The starting design was a nanobody that sat against a YraN family protein from an Acidimicrobiia bacterium, making most of its contacts through CDR3. All structures and binding outcomes here come from computation, not experiment.

Target sequence: MTVQNRPIINVFPTRIAAHRLRLGSLGEQLAADFLERRGLKILDRNVRIGRGEVDLIATDGKSRFVVEVKTGLETPDDHPRWNFTDRKADQVLSMARRLGMRRVDLVTVAVREDGIRIDWSPRVI

Starting nanobody: QVQLQESGGGLVQAGGSLRLSCAASGRTSSIGTMGWFRQAPGKEREFVATILWFGDSTYYTDSVKGRFTISRDNAKNTVYLQMNSLKPDDTAVYYCAASRAVFIGGTRPSDYDYWGQGTQVTVSS

The two are predicted to dock like this:
Amino acid sequence: MTVQNRPIINVFPTRIAAHRLRLGSLGEQLAADFLERRGLKILDRNVRIGRGEVDLIATDGKSRFVVEVKTGLETPDDHPRWNFTDRKADQVLSMARRLGMRRVDLVTVAVREDGIRIDWSPRVI
Amino acid sequence: QVQLQESGGGLVQAGGSLRLSCAASGRTSSIGTMGWFRQAPGKEREFVATILWFGDSTYYTDSVKGRFTISRDNAKNTVYLQMNSLKPDDTAVYYCAASRAVFIGGTRPSDYDYWGQGTQVTVSS
């Protein structure tokens, strides 16, 4: 029986916006909670593959896949999705294949003056 | 892909109550956040309230806190706005909106992908 999970999104986002390292860790927590609310299960986090690291491993009950999480400030000129470059995509796909996975999803966590926006792009690669 | 239909507007005296409804149809599983906005004559459309489609997190603009309550009935794919202690300044066309993204905190009209046609609320003195 699934217990109603209390959202972790009730943290102090405005206080952490200036701390990039803490912001990234919070963003991964928000992404995981977001995906679980959508019916996915988070199997692992921060998995090392050689010199690289995969942010999340998730399942929809049928297959396992990698989730890349990009967190950052949203400004008129910038959004965290733009840090998901072709080079980064190739690196993440390479790591996913070494784990026996073909699917990579992207979750972006954009911190705004008035709140947080979370977007999910399934099969971004 | 998502259609929204508002109902429940009308004429009410100051201090009175109205309950607005917004029925969603189509690909409702893609919705992350539902919101209510309002637009008075000659003014810009302004944020009123949000509720997450999956979860109970809500957020209100300051001028309606304590008087308005947003809620959801998952079985009916319907979001409600209970408006109590209505003031003449609450007079506006009220719009229901839906976004694929999840938002924590305030939102703005550009955050939303789908809109209803609006329902008139008139509060007489």

Residues are numbered sequentially along each chain, not by an antibody scheme. CDR3 ran alongside a target strand, with binder V102, I104 and G106 forming backbone hydrogen bonds to target I118, I116 and the loop residue D114, respectively. Binder A101 and F103 rested against target R117, and F103 also met R112. Binder D111 formed salt bridges with both arginines, while binder R108 paired with D114 but lay near the like-charged R112. On the target's helical surface, binder V102 touched F34, and R38 met binder F54 and the backbone of binder R100.

Round 1 combined G32N in CDR1 with F54Y in CDR2, and predicted binding was improved. Binder G32 had only grazed target R38, whereas the asparagine hydrogen-bonded to it, as suits an amide facing a guanidinium group. Y54 kept the aromatic contact with R38, and the backbone of binder G106 gained a hydrogen bond to target R112. This round could not divide the credit between the swaps, and both entered the running best.

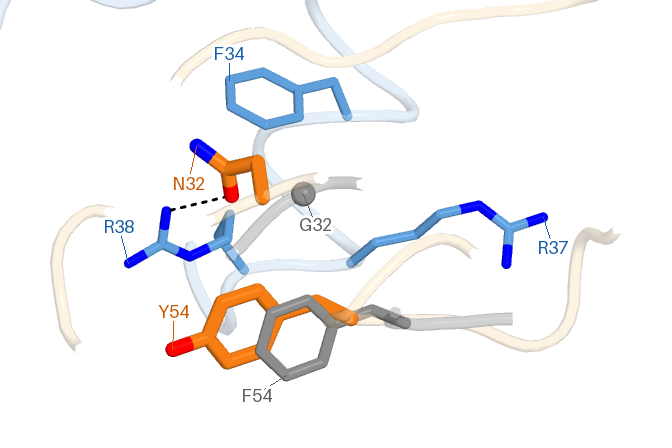
G32N and F54Y beside target F34, R37 and R38, with old side chains gray, new ones orange and target residues blue. Here and below, any dashes link polar atoms that lie close in one sampled model; the description keeps to bonds found in a majority of the models.

In round 2, Y54D with the CDR3 swap F103W underperformed the running best in silico by a wide margin. The aspartate gave up the ring's contact with target R38 and only skimmed P7, I8 and R37. The tryptophan added target I116 to its contacts with R112 and R117, but the nanobody moved. Although binder W53 now met target R37, and binder Y59 and I104 met target I9, the G106–R112 hydrogen bond and D111–R117 salt bridge were lost. Either swap could have been responsible, and neither was kept.

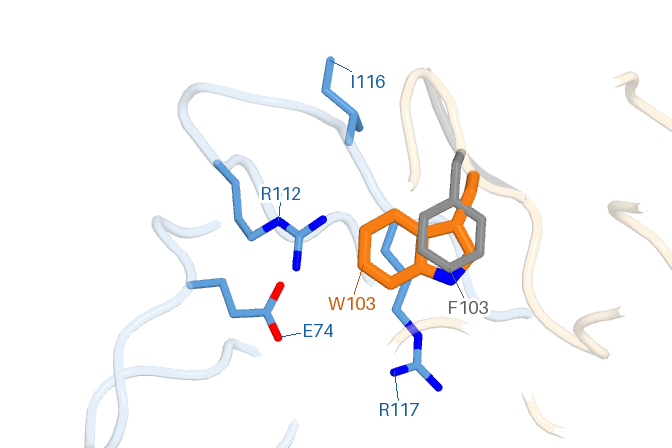
F103W with target E74, R112, I116 and R117, the old binder laid onto the new pose.

Round 3 tested F103Y alone, and the modelled interface deteriorated sharply. Tyrosine retained phenylalanine's contacts with target R112 and R117 and added a hydrogen bond to R117. However, binder D111 again lost its salt bridge to R117, and binder G106 its bond to R112. The hydroxyl may have disturbed the arrangement around these arginines, and F103 stayed.

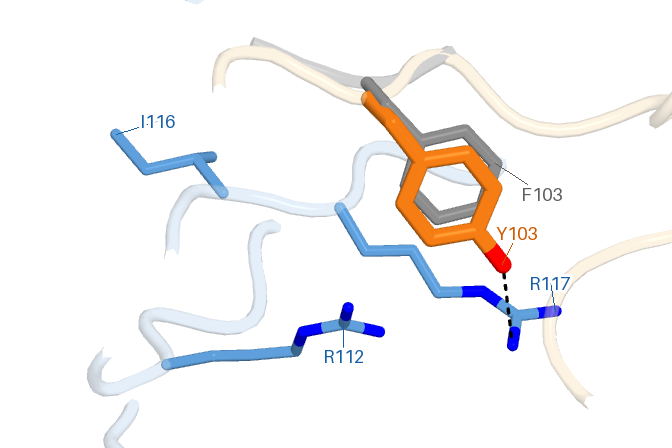
F103Y with target R112, I116 and R117.

The CDR3 swap V102L, in round 4, was predicted to strengthen binding. Like valine, leucine lay against target F34 and I118 and maintained the backbone bond to I118. Nearby, binder N32 gained contact with F34 and binder Y54 with R37. The longer aliphatic chain plausibly filled this hydrophobic patch between helix and strand better, helping the other loops settle. L102 joined the running best.

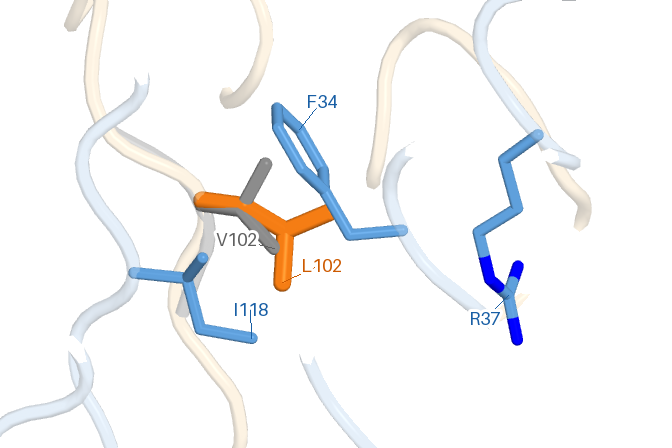
V102L with target F34, R37 and I118.

Round 5 paired F103S with G106K, both in CDR3, and predicted binding was greatly reduced. Previously, F103 had covered target R112 and R117, and G106 had bonded to the backbone of D114. The variant could not be placed reliably, so its contacts are unknown. Serine offers little nonpolar surface and lysine restricts a backbone that glycine leaves flexible, but these possible costs could not be separated. Both swaps were dropped.

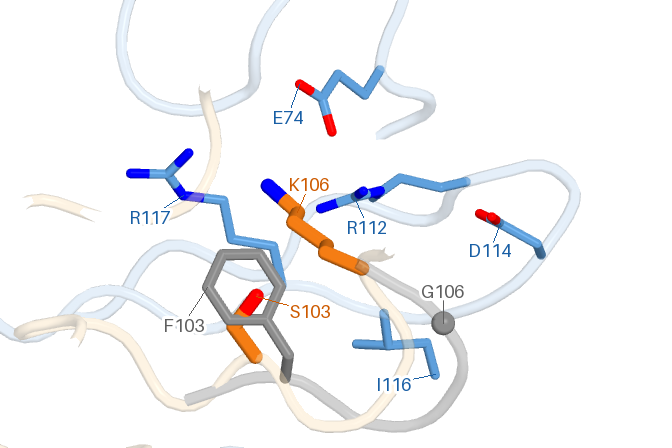
F103S and G106K with target R112, D114, E74, I116 and R117, the variant laid onto the earlier design's pose.

F103Y returned in round 6, now alongside L102, and fell far short of the running best in silico. The ring again met target R112 and R117, with an added hydrogen bond to R117. No other contact was lost this time, so the losses in round 3 cannot fully explain tyrosine's poor showing. The cost of partly burying a hydroxyl is one possibility, and the swap was discarded.

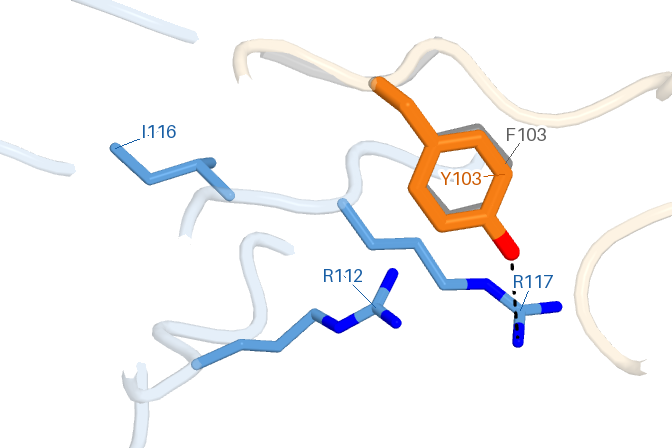
F103Y beside target R112, I116 and R117.

With F103L in round 7, the modelled interface improved. Leucine kept the contact with target R117 but gave up the one with R112. Binder R108 now lay against R112, and binder T107 gained a hydrogen bond to target D114. A smaller hydrophobic side chain may have covered the aliphatic stem of R117 while leaving room for the rest of CDR3. L103 was carried forward.

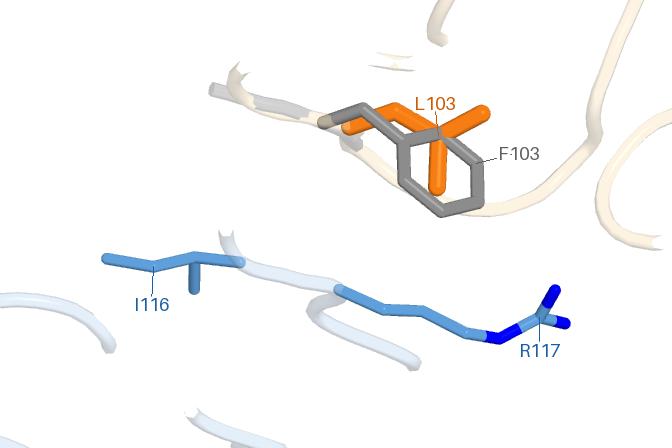
F103L with target I116 and R117, the old binder laid onto the new pose.

Round 8 made the reversion N32G, which was predicted to weaken binding severely. Asparagine had touched target F34 and hydrogen-bonded to R38, whereas glycine barely reached R38. This isolated one swap from round 1 and showed that N32 mattered in the current design, although the contribution of F54Y remained unresolved. The asparagine was retained.

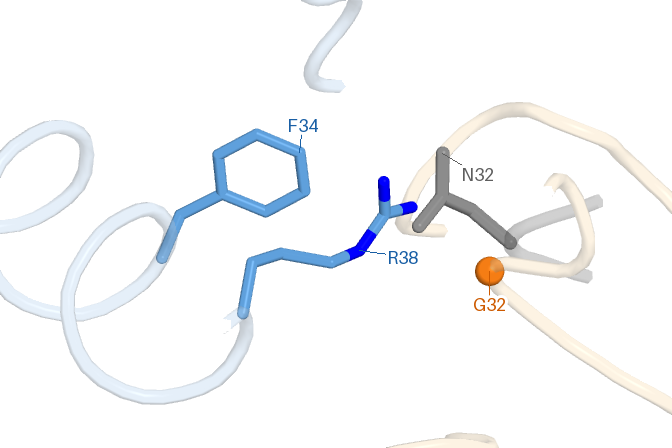
N32G with target F34 and R38.

In round 9, T58F in CDR2 left predicted binding essentially unchanged. Threonine had no consistent partner, while phenylalanine reached V3 near the target's N-terminus. A hydrophobic contact so close to a possibly mobile chain end seemed to add little, and the running best kept T58.

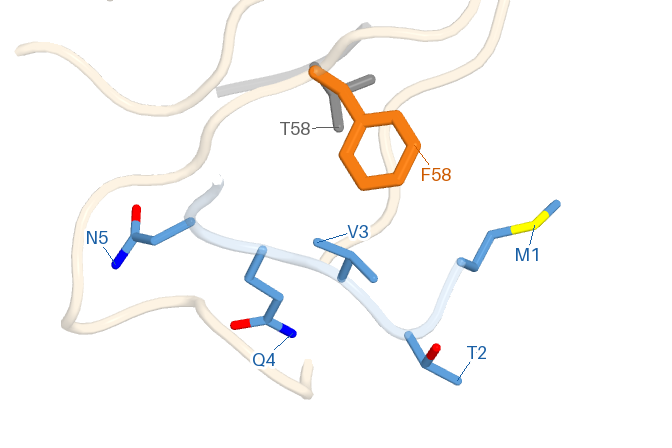
T58F with target M1, T2, V3, Q4 and N5.

A101R, the CDR3 swap of round 10, heavily underperformed in silico. Alanine had sat against target R117, but the arginine variant yielded no dependable placement. A long cationic side chain beside R117 could cause both crowding and repulsion, though this is inferred from the earlier structure. A101 remained.

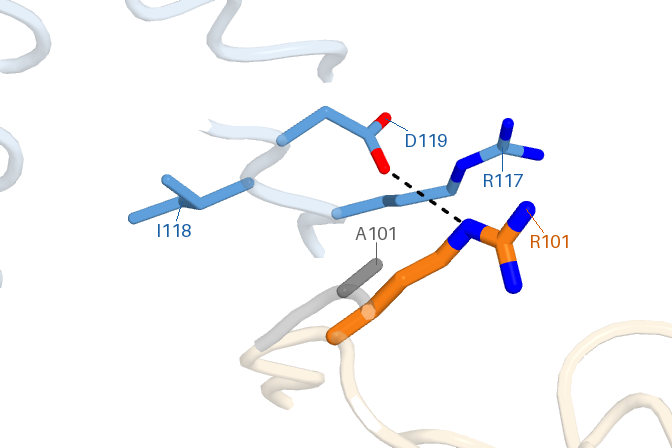
A101R with target R117, I118 and D119.

Round 11 introduced N32F, and the modelled interface deteriorated markedly. The ring touched target F34, R37 and R38 but could not reproduce asparagine's hydrogen bond to R38. The nanobody shifted, and binder Y54 lost its own contact with R38. Together with the glycine result, this suggested that position 32 needed a modestly sized polar group. N32 stayed in place.

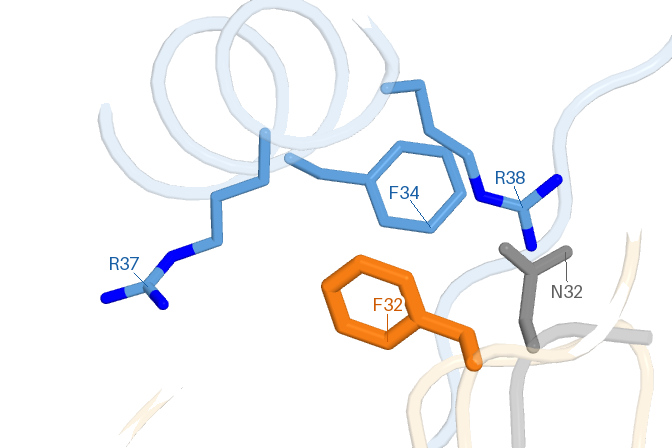
N32F with target F34, R37 and R38.

Predicted binding was strongly reduced by I104P, the CDR3 swap in round 12. Isoleucine had engaged target I116 through both side-chain contact and backbone hydrogen bonding. Proline, which lacks an amide hydrogen and suits strands poorly, lost the bonding and made only a glancing contact. The binder also moved, and its T107 lost the bond to target D114. The swap was rejected.

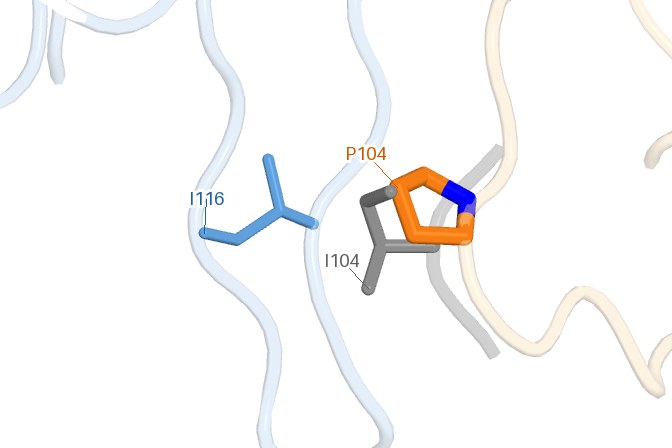
I104P with target I116.

Round 13 brought I104R and G105T together in CDR3, and the pair was predicted to weaken binding considerably. Arginine preserved both kinds of contact with target I116, and threonine hydrogen-bonded to the backbone of D114, which glycine had hardly touched. Yet the nanobody was repositioned, losing the bonds from binder T107 to D114 and from binder Y54 to the backbone of target R37. Binder D111 also came near the like-charged D114. A charge against I116 may have been unfavorable, but neither swap was isolated and neither was kept.

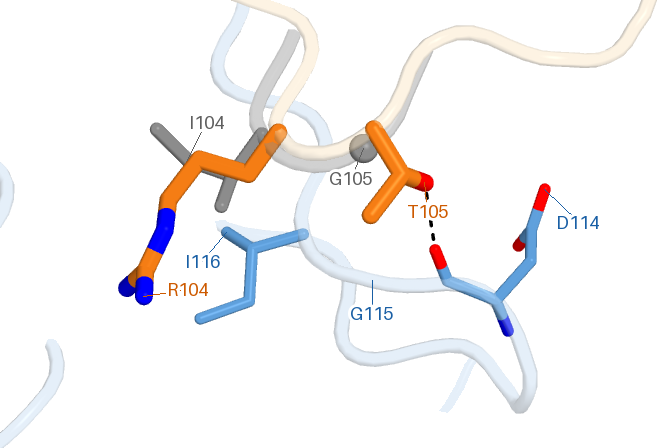
I104R and G105T with target D114, G115 and I116.

After Y59V in CDR2, in round 14, the design performed about as well in silico as the running best. Tyrosine had rested on N5 in a target loop, whereas valine found no lasting partner, and the bond between binder T107 and target D114 also disappeared. Neither contact therefore appeared essential. With nothing gained, Y59 was retained.

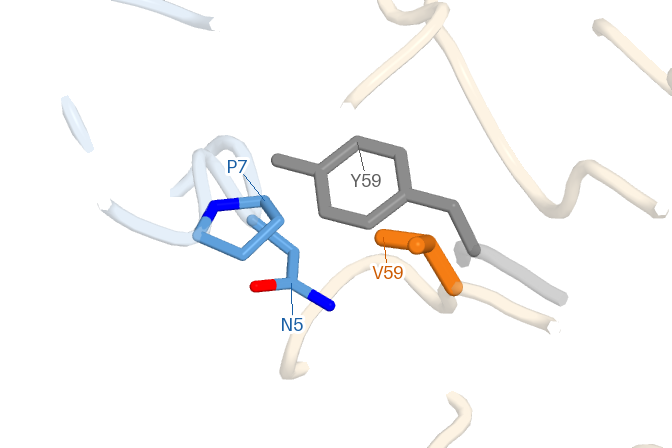
Y59V with target N5 and P7.

Round 15 tried I104D, and predicted binding was much reduced. Aspartate kept the backbone bond to target I116 but lost the side-chain contact, touching target I9 instead as the binder changed position. Backbone pairing alone thus seemed insufficient. The results with proline, arginine and aspartate were all consistent with a preference for a hydrophobic, strand-compatible residue, and I104 stayed.

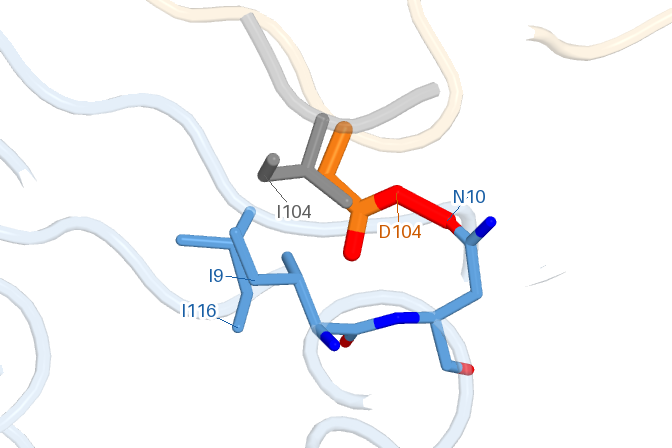
I104D with target I9, N10 and I116.

The CDR3 swaps G105R and T107N, in round 16, left the modelled interface about as good as before. Arginine lay against target D114, which glycine had only brushed, but formed no salt bridge. Asparagine lost threonine's hydrogen bond to D114, and the nanobody shifted. The effects may have cancelled or both been small, and the running best was not replaced.

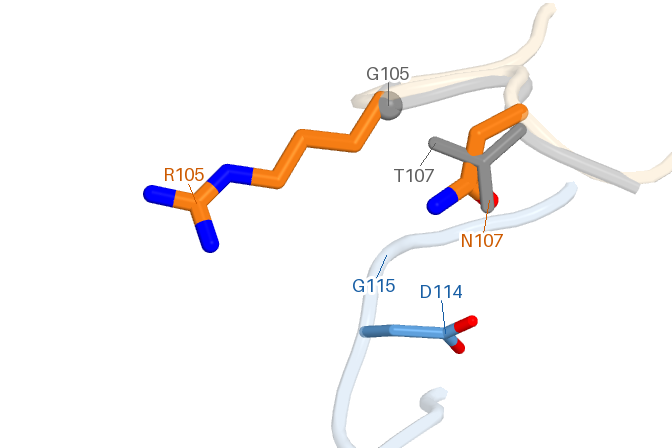
G105R and T107N with target D114 and G115.

Round 17 combined L103Y with D111Q in CDR3, and the variant underperformed drastically in silico. Leucine had contacted target R117 and aspartate had formed salt bridges with R112 and R117, but no trustworthy arrangement emerged for their replacements. Neutral glutamine cannot form salt bridges, although tyrosine had already fared badly at 103, so the cost of D111Q itself is unknown. Both swaps were discarded.

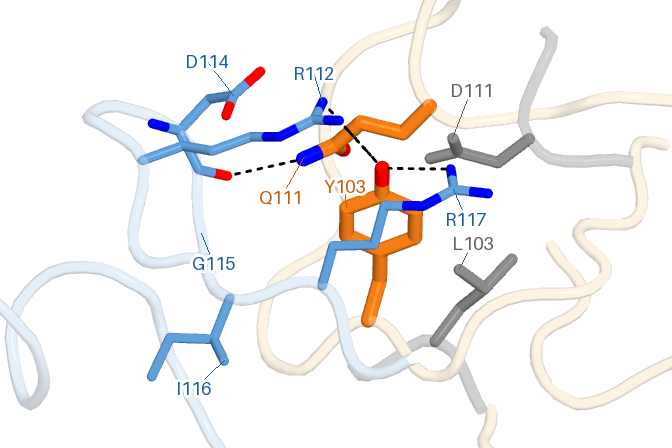
L103Y and D111Q with target R112, D114, G115, I116 and R117.

The best design overall was that of round 7, carrying G32N, F54Y, V102L and F103L. It far outperformed the starting nanobody in silico, and its interface was predicted with confidence.

Final nanobody: QVQLQESGGGLVQAGGSLRLSCAASGRTSSINTMGWFRQAPGKEREFVATILWYGDSTYYTDSVKGRFTISRDNAKNTVYLQMNSLKPDDTAVYYCAASRALLIGGTRPSDYDYWGQGTQVTVSS

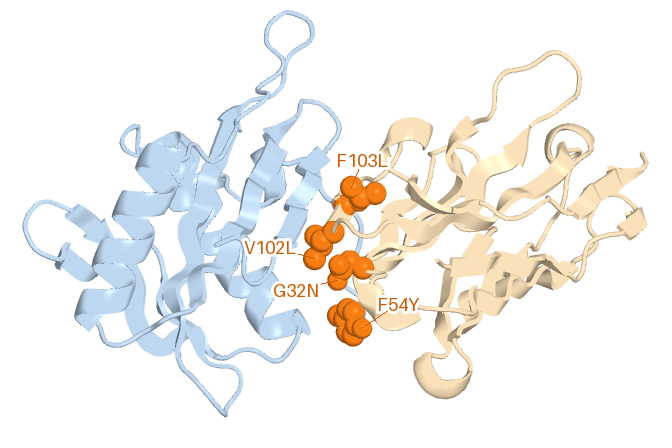
The whole final complex, with the target pale blue, the binder pale orange and side chains that differ from the start as orange spheres.

For this target, the predictions favored a CDR3 that paired its backbone with I116 and I118 and presented aliphatic side chains: leucine at 102 against target F34 and I118, leucine at 103 against R117, and isoleucine at 104 against I116. At the helical surface, they favored asparagine at binder position 32 to bond with R38. The best model also placed binder Y54 against target R37 and R38, binder D111 between R112 and R117, and binder R108 in salt bridges with E74 and D114, though none was tested alone. Binder positions 58 and 59, and 105 and 107 as a pair, tolerated the swaps tried without predicted gain. The predictions argued against arginine in place of the small A101, glycine or phenylalanine at 32, tyrosine at 103, and proline or aspartate at 104. They rewarded side chains that fitted while preserving the surrounding contacts, and an extra hydrogen bond or a larger ring did not by itself improve predicted binding.